# Designing a minibinder for glucose-specific enzyme IIA

The target is the glucose-specific phosphotransferase enzyme IIA component from Bacillota, possibly a single domain of it: MFSFFKKKEAPVEENKTPVLTAYLSGKVIPIDEVKDEVFSSKALGDGLGIEPEGNVIVAPCAGTVSALMEGSKHAVGLTLSNGAEILIHEGIDTVNMEGEGFKYFVKEGQKVNAGDKLLQFDSEKIKAHGYETTCIFVVTNGDEYPDMKLHTGMDAVQGETVIAEF

The starting design is an 80-residue minibinder: DEEKLRRIIELFRELRKLRAEFRKLRKKGEDPSEVVERFRSVLGELKEVLKSVGKSSSFSDYRYFIHIFRLQFRRAEASQ

Computed backbone of the complex, before any changes:
Amino acid sequence: MFSFFKKKEAPVEENKTPVLTAYLSGKVIPIDEVKDEVFSSKALGDGLGIEPEGNVIVAPCAGTVSALMEGSKHAVGLTLSNGAEILIHEGIDTVNMEGEGFKYFVKEGQKVNAGDKLLQFDSEKIKAHGYETTCIFVVTNGDEYPDMKLHTGMDAVQGETVIAEF
Amino acid sequence: DEEKLRRIIELFRELRKLRAEFRKLRKKGEDPSEVVERFRSVLGELKEVLKSVGKSSSFSDYRYFIHIFRLQFRRAEASQ
């Protein structure tokens, strides 16, 4: 349980160096190990994957919901206060499930805080279609943030384990 | 096929480069019109490559990535 001093000391100003916590519990893998060449080649930006141990994706940091996929509901975009554009994408080829087993908790334009629920997915339905459940995280404008650090290779606890620092 | 996948990867990388160039020009107060035209041209080419390979599970997702990049660029154009 975190100290309530942490909450009371949150700055009013934009956080230029946000610290991002895990959006899911599970093993954090380097983007190179994601089984999709568009993601693993960093064509969409640098990032990582989490092999999920849960079914609800939470916000890794405060931000604004900037993109949703209303038909398939498998991905969510966030714009952070420092201008970073993140995309969290559940599974591989899961767009083809056409929303089956996916549910949003947020609307486009909604402000969120770290730990707020973003989307729910059904891992068993994803596996039943023969798709990977790896949840991919990329920073599409990450080239603009040369000091950004990504942390991979560990087992993450949702809402606690740091996965990225700006 | 592999050649088309390589081209898709290159075009997405180009979109990211053009977004970075756009923001750099905006910070300098320089005219970004040429970069905007290139960005739209790259999006157009990406759409054409996707049409040429026909429908597969992999390509449905790429159409959503194109949409996301377009939205992000429009927001960058509209922001201060």
């Amino acid at each position: 349980m975190f100290s309530f001093f942490k909450k009371k000391e949150a700055p009013v100003e934009e956080n230029k160096t946000p610290v991002l916590t895990a959006y899911l519990s599970g093993k954090v893998i380097p983007i190179d190990e994601v089984k999709d060449e568009v993601f693993s080649s960093k064509a969409l930006g640098d990032g990582l994957g989490i092999e999920p141990e849960g079914n609800v994706i939470v916000a890794p940091c405060a931000g604004t919901v900037s993109a949703l996929m209303e038909g398939s509901k498998h991905a969510v975009g966030l714009t952070l206060s420092n201008g970073a554009e993140i995309l969290i994408h559940e599974g591989i080829d899961t767009v083809n499930m056409e929303g089956e087993g996916f549910k949003y908790f947020v609307k486009e334009g909604q402000k969120v805080n770290a730990g707020d629920k973003l989307l729910q997915f059904d891992s068993e339905k994803i596996k039943a279609h023969g798709y990977e459940t790896t949840c991919i995280f990329v920073v599409t404008n990450g080239d603009e943030y040369p000091d950004m650090k990504l942390h991979t290779g560990m087992d993450a606890v949702q809402g606690e384990t740091v996965i990225a620092e700006f | 096929d592999e050649e088309k996948l390589r081209r898709i990867i290159e075009l997405f990388r180009e979109l990211r480069k053009l977004r970075a160039e756009f923001r750099k020009l905006r910070k300098k107060g320089e005219d970004p019109s040429e970069v905007v035209e290139r960005f739209r041209s790259v999006l157009g080419e990406l759409k054409e490559v996707l049409k040429s390979v026909g429908k597969s599970s992999s390509f449905s997702d790429y159409r959503y990535f194109i949409h996301i990049f377009r939205l992000q660029f429009r927001r960058a154009e509209a922001s201060q």

The binder meets the target mainly through its first and third helices. Helix 1 follows the target's stretch from Glu37 to Gly45 and extends arginines toward its acidic Glu85, Asp143 and Glu144. Helix 3 covers a hydrophobic patch formed by target Phe39, Leu44, Met69 and Leu87, beside target His74 and His89.

Every structure and outcome here is computed, and none has been measured. Each trial modifies the working design, meaning the best so far.

Trial 1. The substitution p.Phe22Ala removes a ring on helix 1 that has no consistent contact with the target. Swapped into the starting design, it leaves predicted binding about the same. Alanine makes no steady contact either, which probably explains the indifference. Phe22 stays.

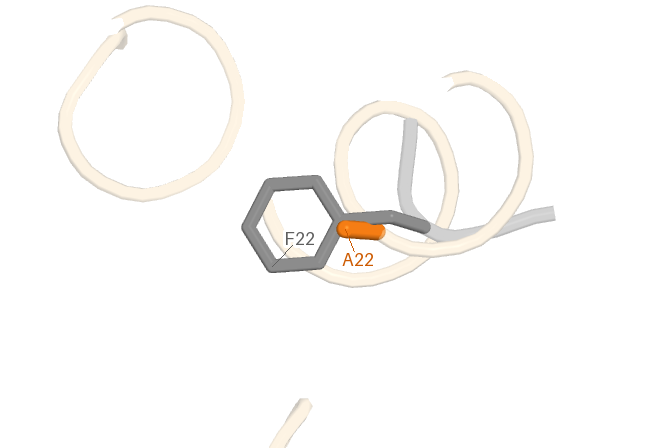
The p.Phe22Ala site, with the old side chain gray and the new one orange; target residues, blue in other close-ups, are too distant to appear. In every panel, a dashed line is a polar contact in that particular model; a bond that most other predictions lack is treated as absent in the text.

Trial 2. In p.Leu5Asn, a polar amide replaces a helix 1 leucine that rests against target Glu37. With it, the modelled complex seems more loosely bound. Asparagine only grazes Glu37, and binder Arg16 loses its hydrogen bond to the backbone of target Lys42. Leucine may help seat the helix by covering the glutamate's nonpolar stem, and it stays.

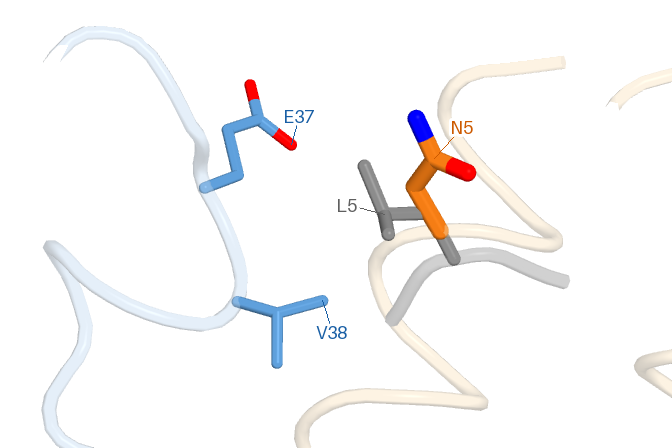
The p.Leu5Asn substitution beside target Glu37 and Val38.

Trial 3. This trial pairs p.Arg13Lys on helix 1 with p.Gln72Ser on helix 3. Arg13 hydrogen-bonds to the backbone of target Ser41, while Gln72 lies against target Glu85 and bonds to Thr140. The short version of the prediction: likely better binding. Lys13 keeps the backbone bond and adds packing against target Ser41 and Ala43. Binder Ser72 hydrogen-bonds to target Glu85, and binder Arg75 leaves target Ser66 to form a salt bridge with that glutamate. The smaller serine may make room for this pairing, though neither substitution can be credited alone. Both enter the working design.

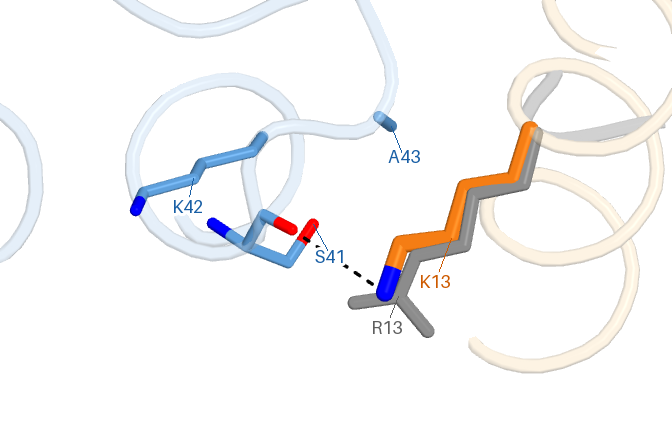
The p.Arg13Lys substitution with target Ser41, Lys42 and Ala43.

Trial 4. Near the start of helix 3, p.Ser60Lys lengthens a residue that now only brushes target Met69 and Val95. Per the model, it probably boosts affinity. Lysine lies against Val95 and forms a salt bridge with target Glu98, while binder Tyr64 gains a hydrogen bond to the backbone of target Gly71. Lysine plausibly suits this spot because its hydrocarbon stem covers the valine as its charged tip reaches the acid. Lys60 is carried forward.

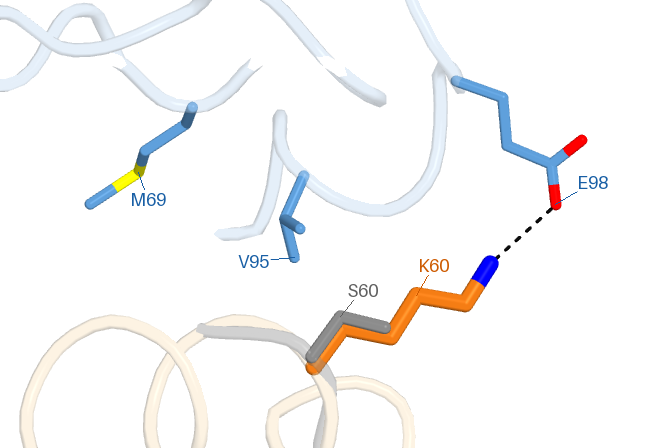
The p.Ser60Lys substitution with target Met69, Val95 and Glu98.

Trial 5. The substitution p.Tyr64Phe takes the hydroxyl off a helix 3 tyrosine that contacts target Met69 and Val95 and bonds to Gly71. In the working design, it makes little difference to predicted binding. Phenylalanine gives up the bond and settles against target Ala67, Leu68, Met69 and Ala75. The new packing may offset what is lost. Tyr64 stays.

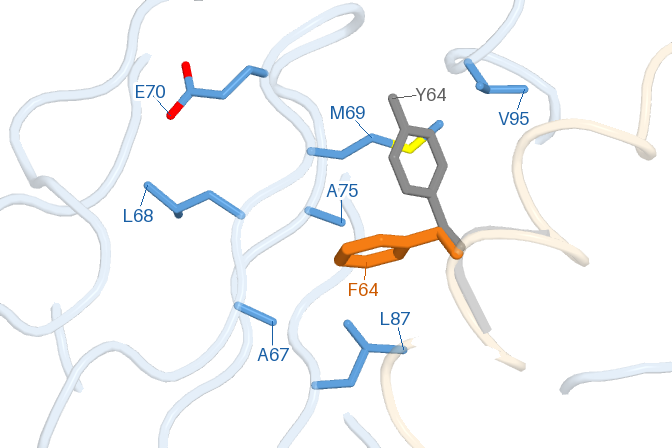
The p.Tyr64Phe substitution among target residues including Ala67, Leu68, Met69, Ala75 and Val95.

Trial 6. On helix 3, p.Asp61Leu replaces an aspartate that hydrogen-bonds to target His74 and His89 and touches Val95. The modelled complex seems far more loosely bound. Leucine makes only glancing contact with target Val38, and the binder shifts position. Although similar in size to aspartate, its side chain cannot accept hydrogen bonds, so the histidines probably lose a partner that anchors the binder. Asp61 stays.

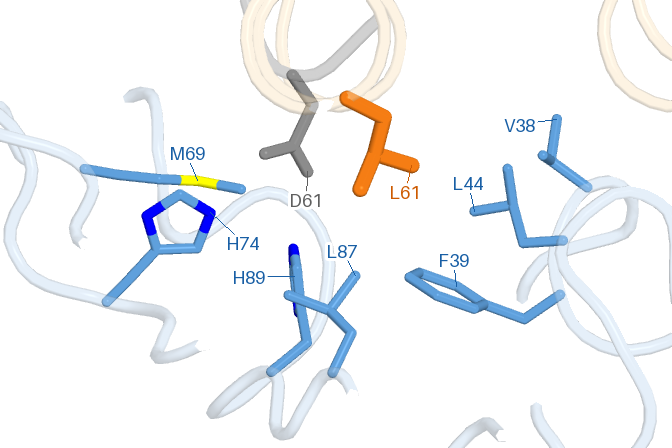
The p.Asp61Leu substitution with target residues including Val38, His74 and His89.

Trial 7. Here p.Ala20Gly on helix 1 accompanies p.Phe69His on helix 3. Ala20 skims target Asp143 and Glu144, and Phe69 leans on target Leu44. The prediction in brief: likely worse binding. His69 scarcely reaches Leu44, and Gly20 only brushes Glu144. A polar ring may cover leucine poorly, and glycine may loosen the helix, but their effects cannot be separated. Neither is kept.

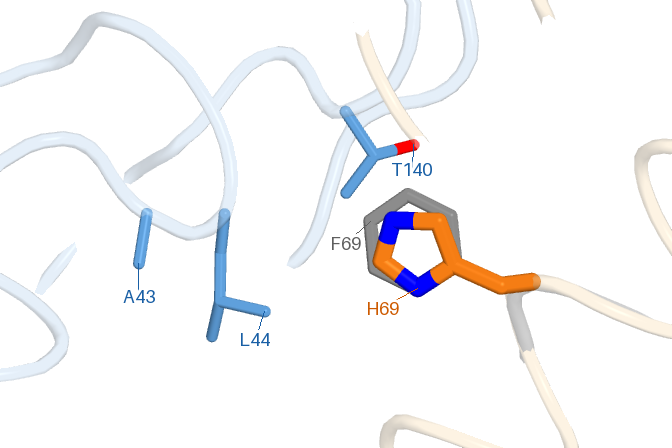
The p.Phe69His substitution with target Ala43, Leu44 and Thr140.

Trial 8. Helix 3 receives p.Tyr62Arg and p.Leu71Lys. Tyr62 sits against target Val38, while Leu71 has no regular target partner. Per the model, the pair probably lowers affinity. Arg62 still meets Val38, and Lys71 gains a salt bridge to target Glu108 and a bond to the backbone of target Ser66. However, binder Lys13 loses its packing on target Ser41, and binder Tyr64 its bond to target Gly71. The new polar contacts may not repay those losses or the missing ring. Both substitutions are dropped.

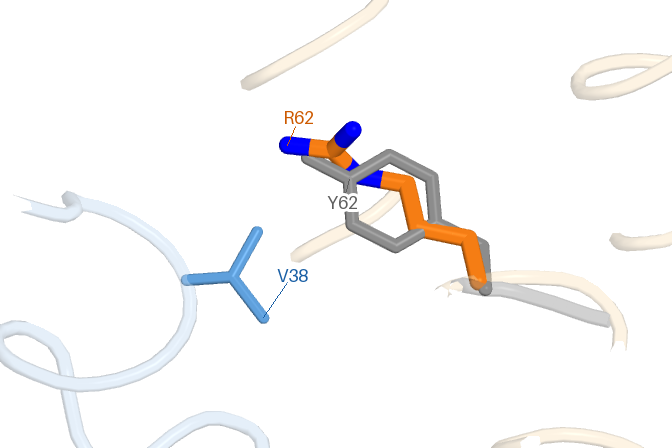
The p.Tyr62Arg substitution beside target Val38.

Trial 9. Together, p.Asp61Glu and p.Tyr62Trp enlarge the acid facing target His74 and His89 and the ring on target Val38. Swapped into the working design, they impair predicted binding. Both new residues keep their predecessors' partners, so the contacts do not explain the result. The extra bulk of either could introduce strain. Neither is kept.

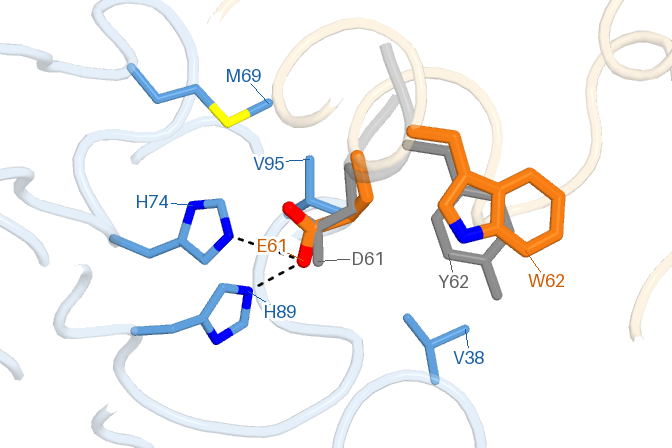
The p.Asp61Glu and p.Tyr62Trp substitutions with target Val38, Met69, His74, His89 and Val95.

Trial 10. This trial combines p.Arg16His on helix 1 with p.Ser57Asn in a loop. Arg16 bonds to the backbone of target Lys42, lies across Leu44 and Gly45, and forms a salt bridge with Asp143. The backbone of binder Ser57 bonds to target Asn96. With both substitutions, the modelled complex seems much more loosely bound. Asn57 keeps its bond, while His16 bonds to the backbones of target Ala43 and Thr140 but makes no salt bridge. Binder Arg19 also loses its bridge to target Glu85. Losing arginine's reach and charge is a plausible cause, though it is not tested alone. Both are discarded.

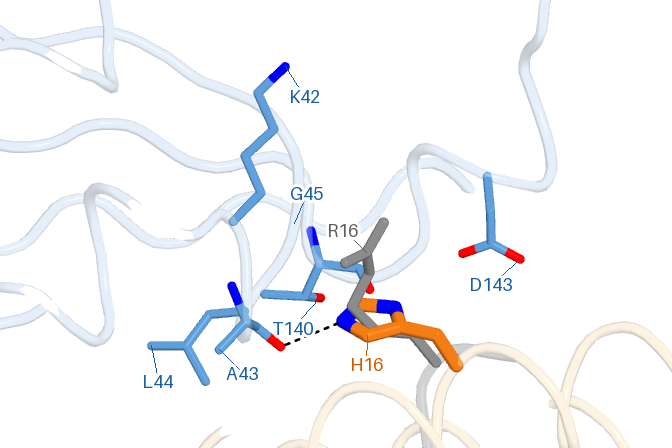
The p.Arg16His substitution with target residues including Lys42, Ala43, Thr140 and Asp143.

Trial 11. With p.Arg16Glu and p.Tyr64Leu, the charge facing target Asp143 is reversed and the ring against target Met69 and Val95 is removed. The short version of the prediction: likely far worse binding. No reliable bound arrangement emerges, so new contacts cannot be described. Repulsion between binder Glu16 and target Asp143 is a reasonable suspect, and the lost ring may contribute. Neither is kept.

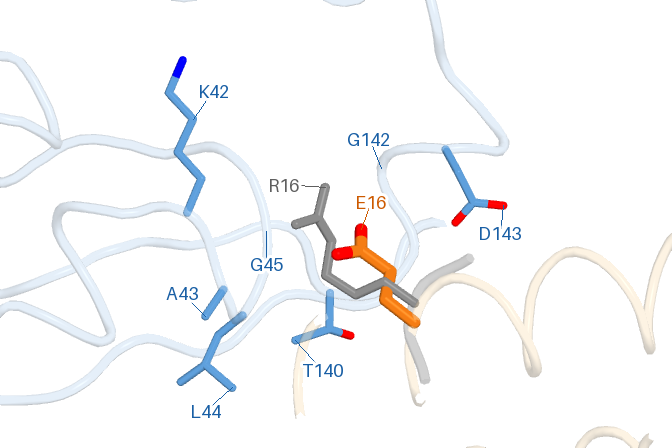
The p.Arg16Glu substitution with target residues including Lys42, Leu44, Gly45 and Asp143.

Trial 12. Helix 1 receives p.Phe12Ser and p.Ala20Ser. Phe12 covers target Ala43 and Leu44, while Ala20 lies just within reach of target Asp143 and Glu144. Per the model, the pair probably lowers affinity sharply. Ser12 touches Ala43 but loses Leu44, and Ser20 gains a hydrogen bond to Glu144. That bond may be poor compensation for losing a large hydrophobic surface. Both are dropped.

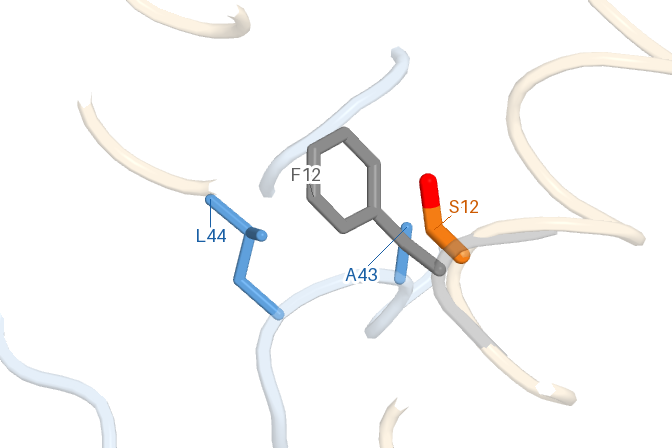
The p.Phe12Ser substitution with target Ala43 and Leu44.

Trial 13. In the binder's tail, p.Ser79Arg replaces a serine with no lasting target contact. Added to the working design, it does not appreciably alter predicted binding. Arginine merely skims target Asn82, Gly83 and Tyr145, probably too lightly to matter. Ser79 stays.

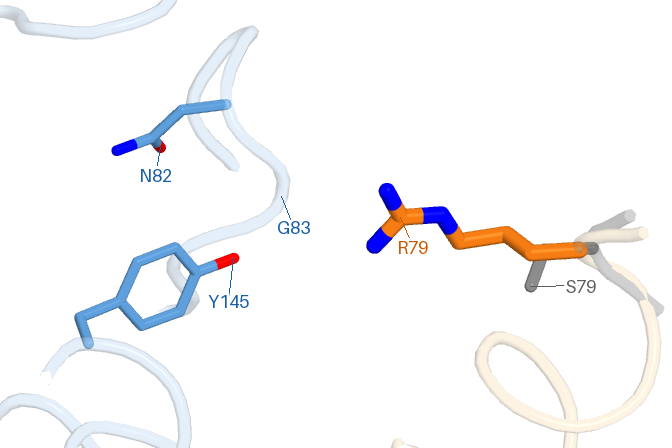
The p.Ser79Arg substitution with target Asn82, Gly83 and Tyr145.

Trial 14. The substitution p.Phe12Tyr adds a hydroxyl to the ring over target Ala43 and Leu44. With it, the modelled complex seems far more loosely bound. Tyrosine keeps those contacts and reaches target Val38, but binder Lys13 loses its packing on target Ser41, and binder Arg16 loses target Lys42 and Gly45. This nonpolar spot may accommodate a hydroxyl poorly, disturbing the neighbours. Phe12 stays.

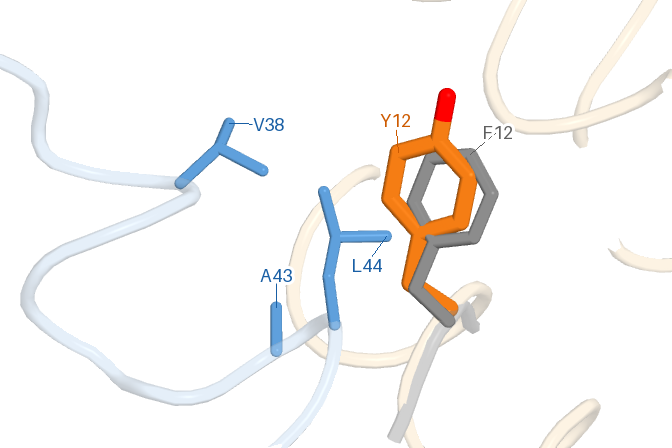
The p.Phe12Tyr substitution with target Val38, Ala43 and Leu44.

Trial 15. In p.Asp61Ser, a short, neutral side chain replaces the acid bonded to target His74 and His89. The prediction in brief: likely much worse binding. Serine bonds to neither histidine and only grazes target Val95. Taken with the leucine result, this suggests that the position needs a suitably placed carboxylate, since neither size nor polarity alone suffices. Asp61 stays.

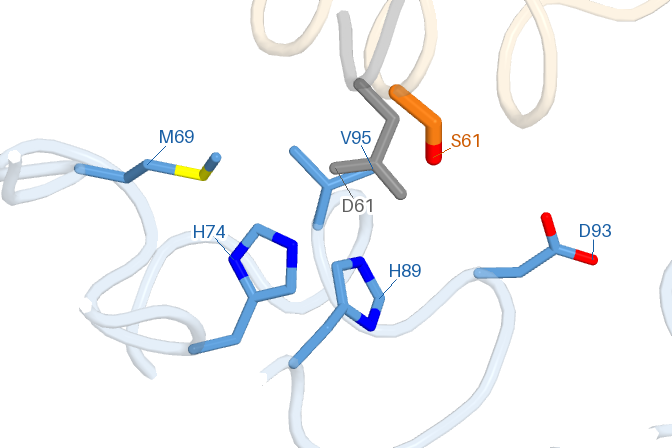
The p.Asp61Ser substitution with target Met69, His74, His89, Asp93 and Val95.

Trial 16. The substitution p.Phe12His puts a smaller, polar ring where phenylalanine meets target Ala43 and Leu44. Per the model, it probably lowers affinity greatly. Histidine touches the same residues, although contacts slip elsewhere, including binder Arg19 against target Asn141. Serine, tyrosine and histidine all bring a polar group here, suggesting that a wholly nonpolar side chain is what suits the site. Phe12 stays.

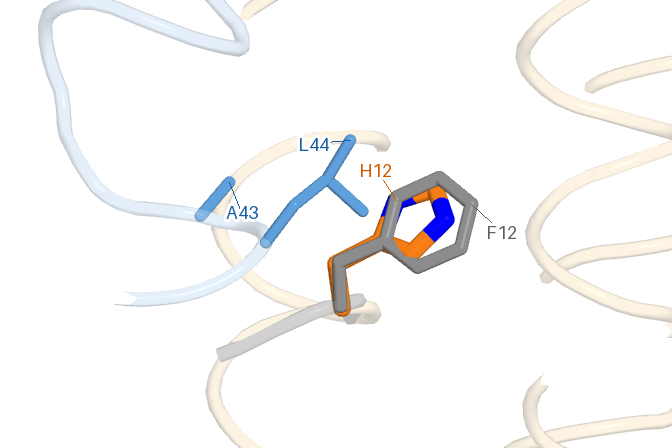
The p.Phe12His substitution with target Ala43 and Leu44.

Trial 17. With p.Lys13Tyr, a ring replaces the lysine that bonds to the backbone of target Ser41 and rests against Ser41 and Ala43. Swapped into the working design, it impairs predicted binding. Tyrosine keeps the bond but moves its packing from target Ser41 to Lys42, and binder Ile9 also loses contact with Ser41. A slender, flexible chain may follow this surface better than a rigid ring. Lys13 stays.

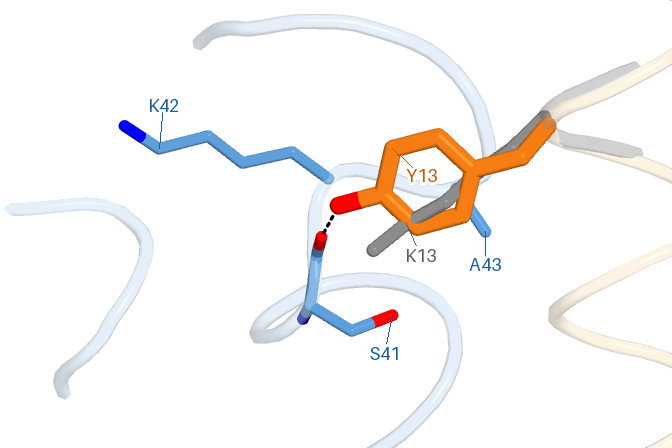
The p.Lys13Tyr substitution with target Ser41, Lys42 and Ala43.

The best design overall carries p.Arg13Lys, p.Ser60Lys and p.Gln72Ser. Its interface is confidently modelled, and it is predicted to bind far better than the start.

Its sequence is: DEEKLRRIIELFKELRKLRAEFRKLRKKGEDPSEVVERFRSVLGELKEVLKSVGKSSSFKDYRYFIHIFRLSFRRAEASQ

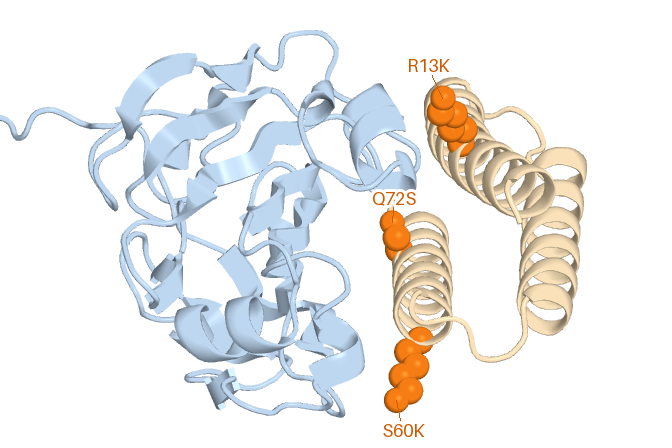
The whole final complex, with the target pale blue, the binder pale orange and the side chains that differ from the start as orange spheres.

What does this target want from a binder? The predictions most clearly favor aspartate at binder position 61, facing target His74 and His89, and phenylalanine at 12, over target Ala43 and Leu44. They also favor leucine at 5 and a lysine at 60 that reaches target Glu98. Paired substitutions lend less direct support to arginine at 16 near target Asp143, phenylalanine at 69 on target Leu44, and lysine at 13 together with serine at 72. Binder Phe65 covers the hydrophobic patch, and binder Arg19, Arg23 and Arg75 meet target glutamates, though none of these is varied.

The predictions argue against polar groups at binder position 12, loss of the carboxylate at 61, a bulky ring at 13 and, less certainly, loss of the long positive side chain at 16. They favor preserving the nonpolar cover and the bonds to the histidines while matching nearby target acids with positive charges, provided the neighbouring contacts survive.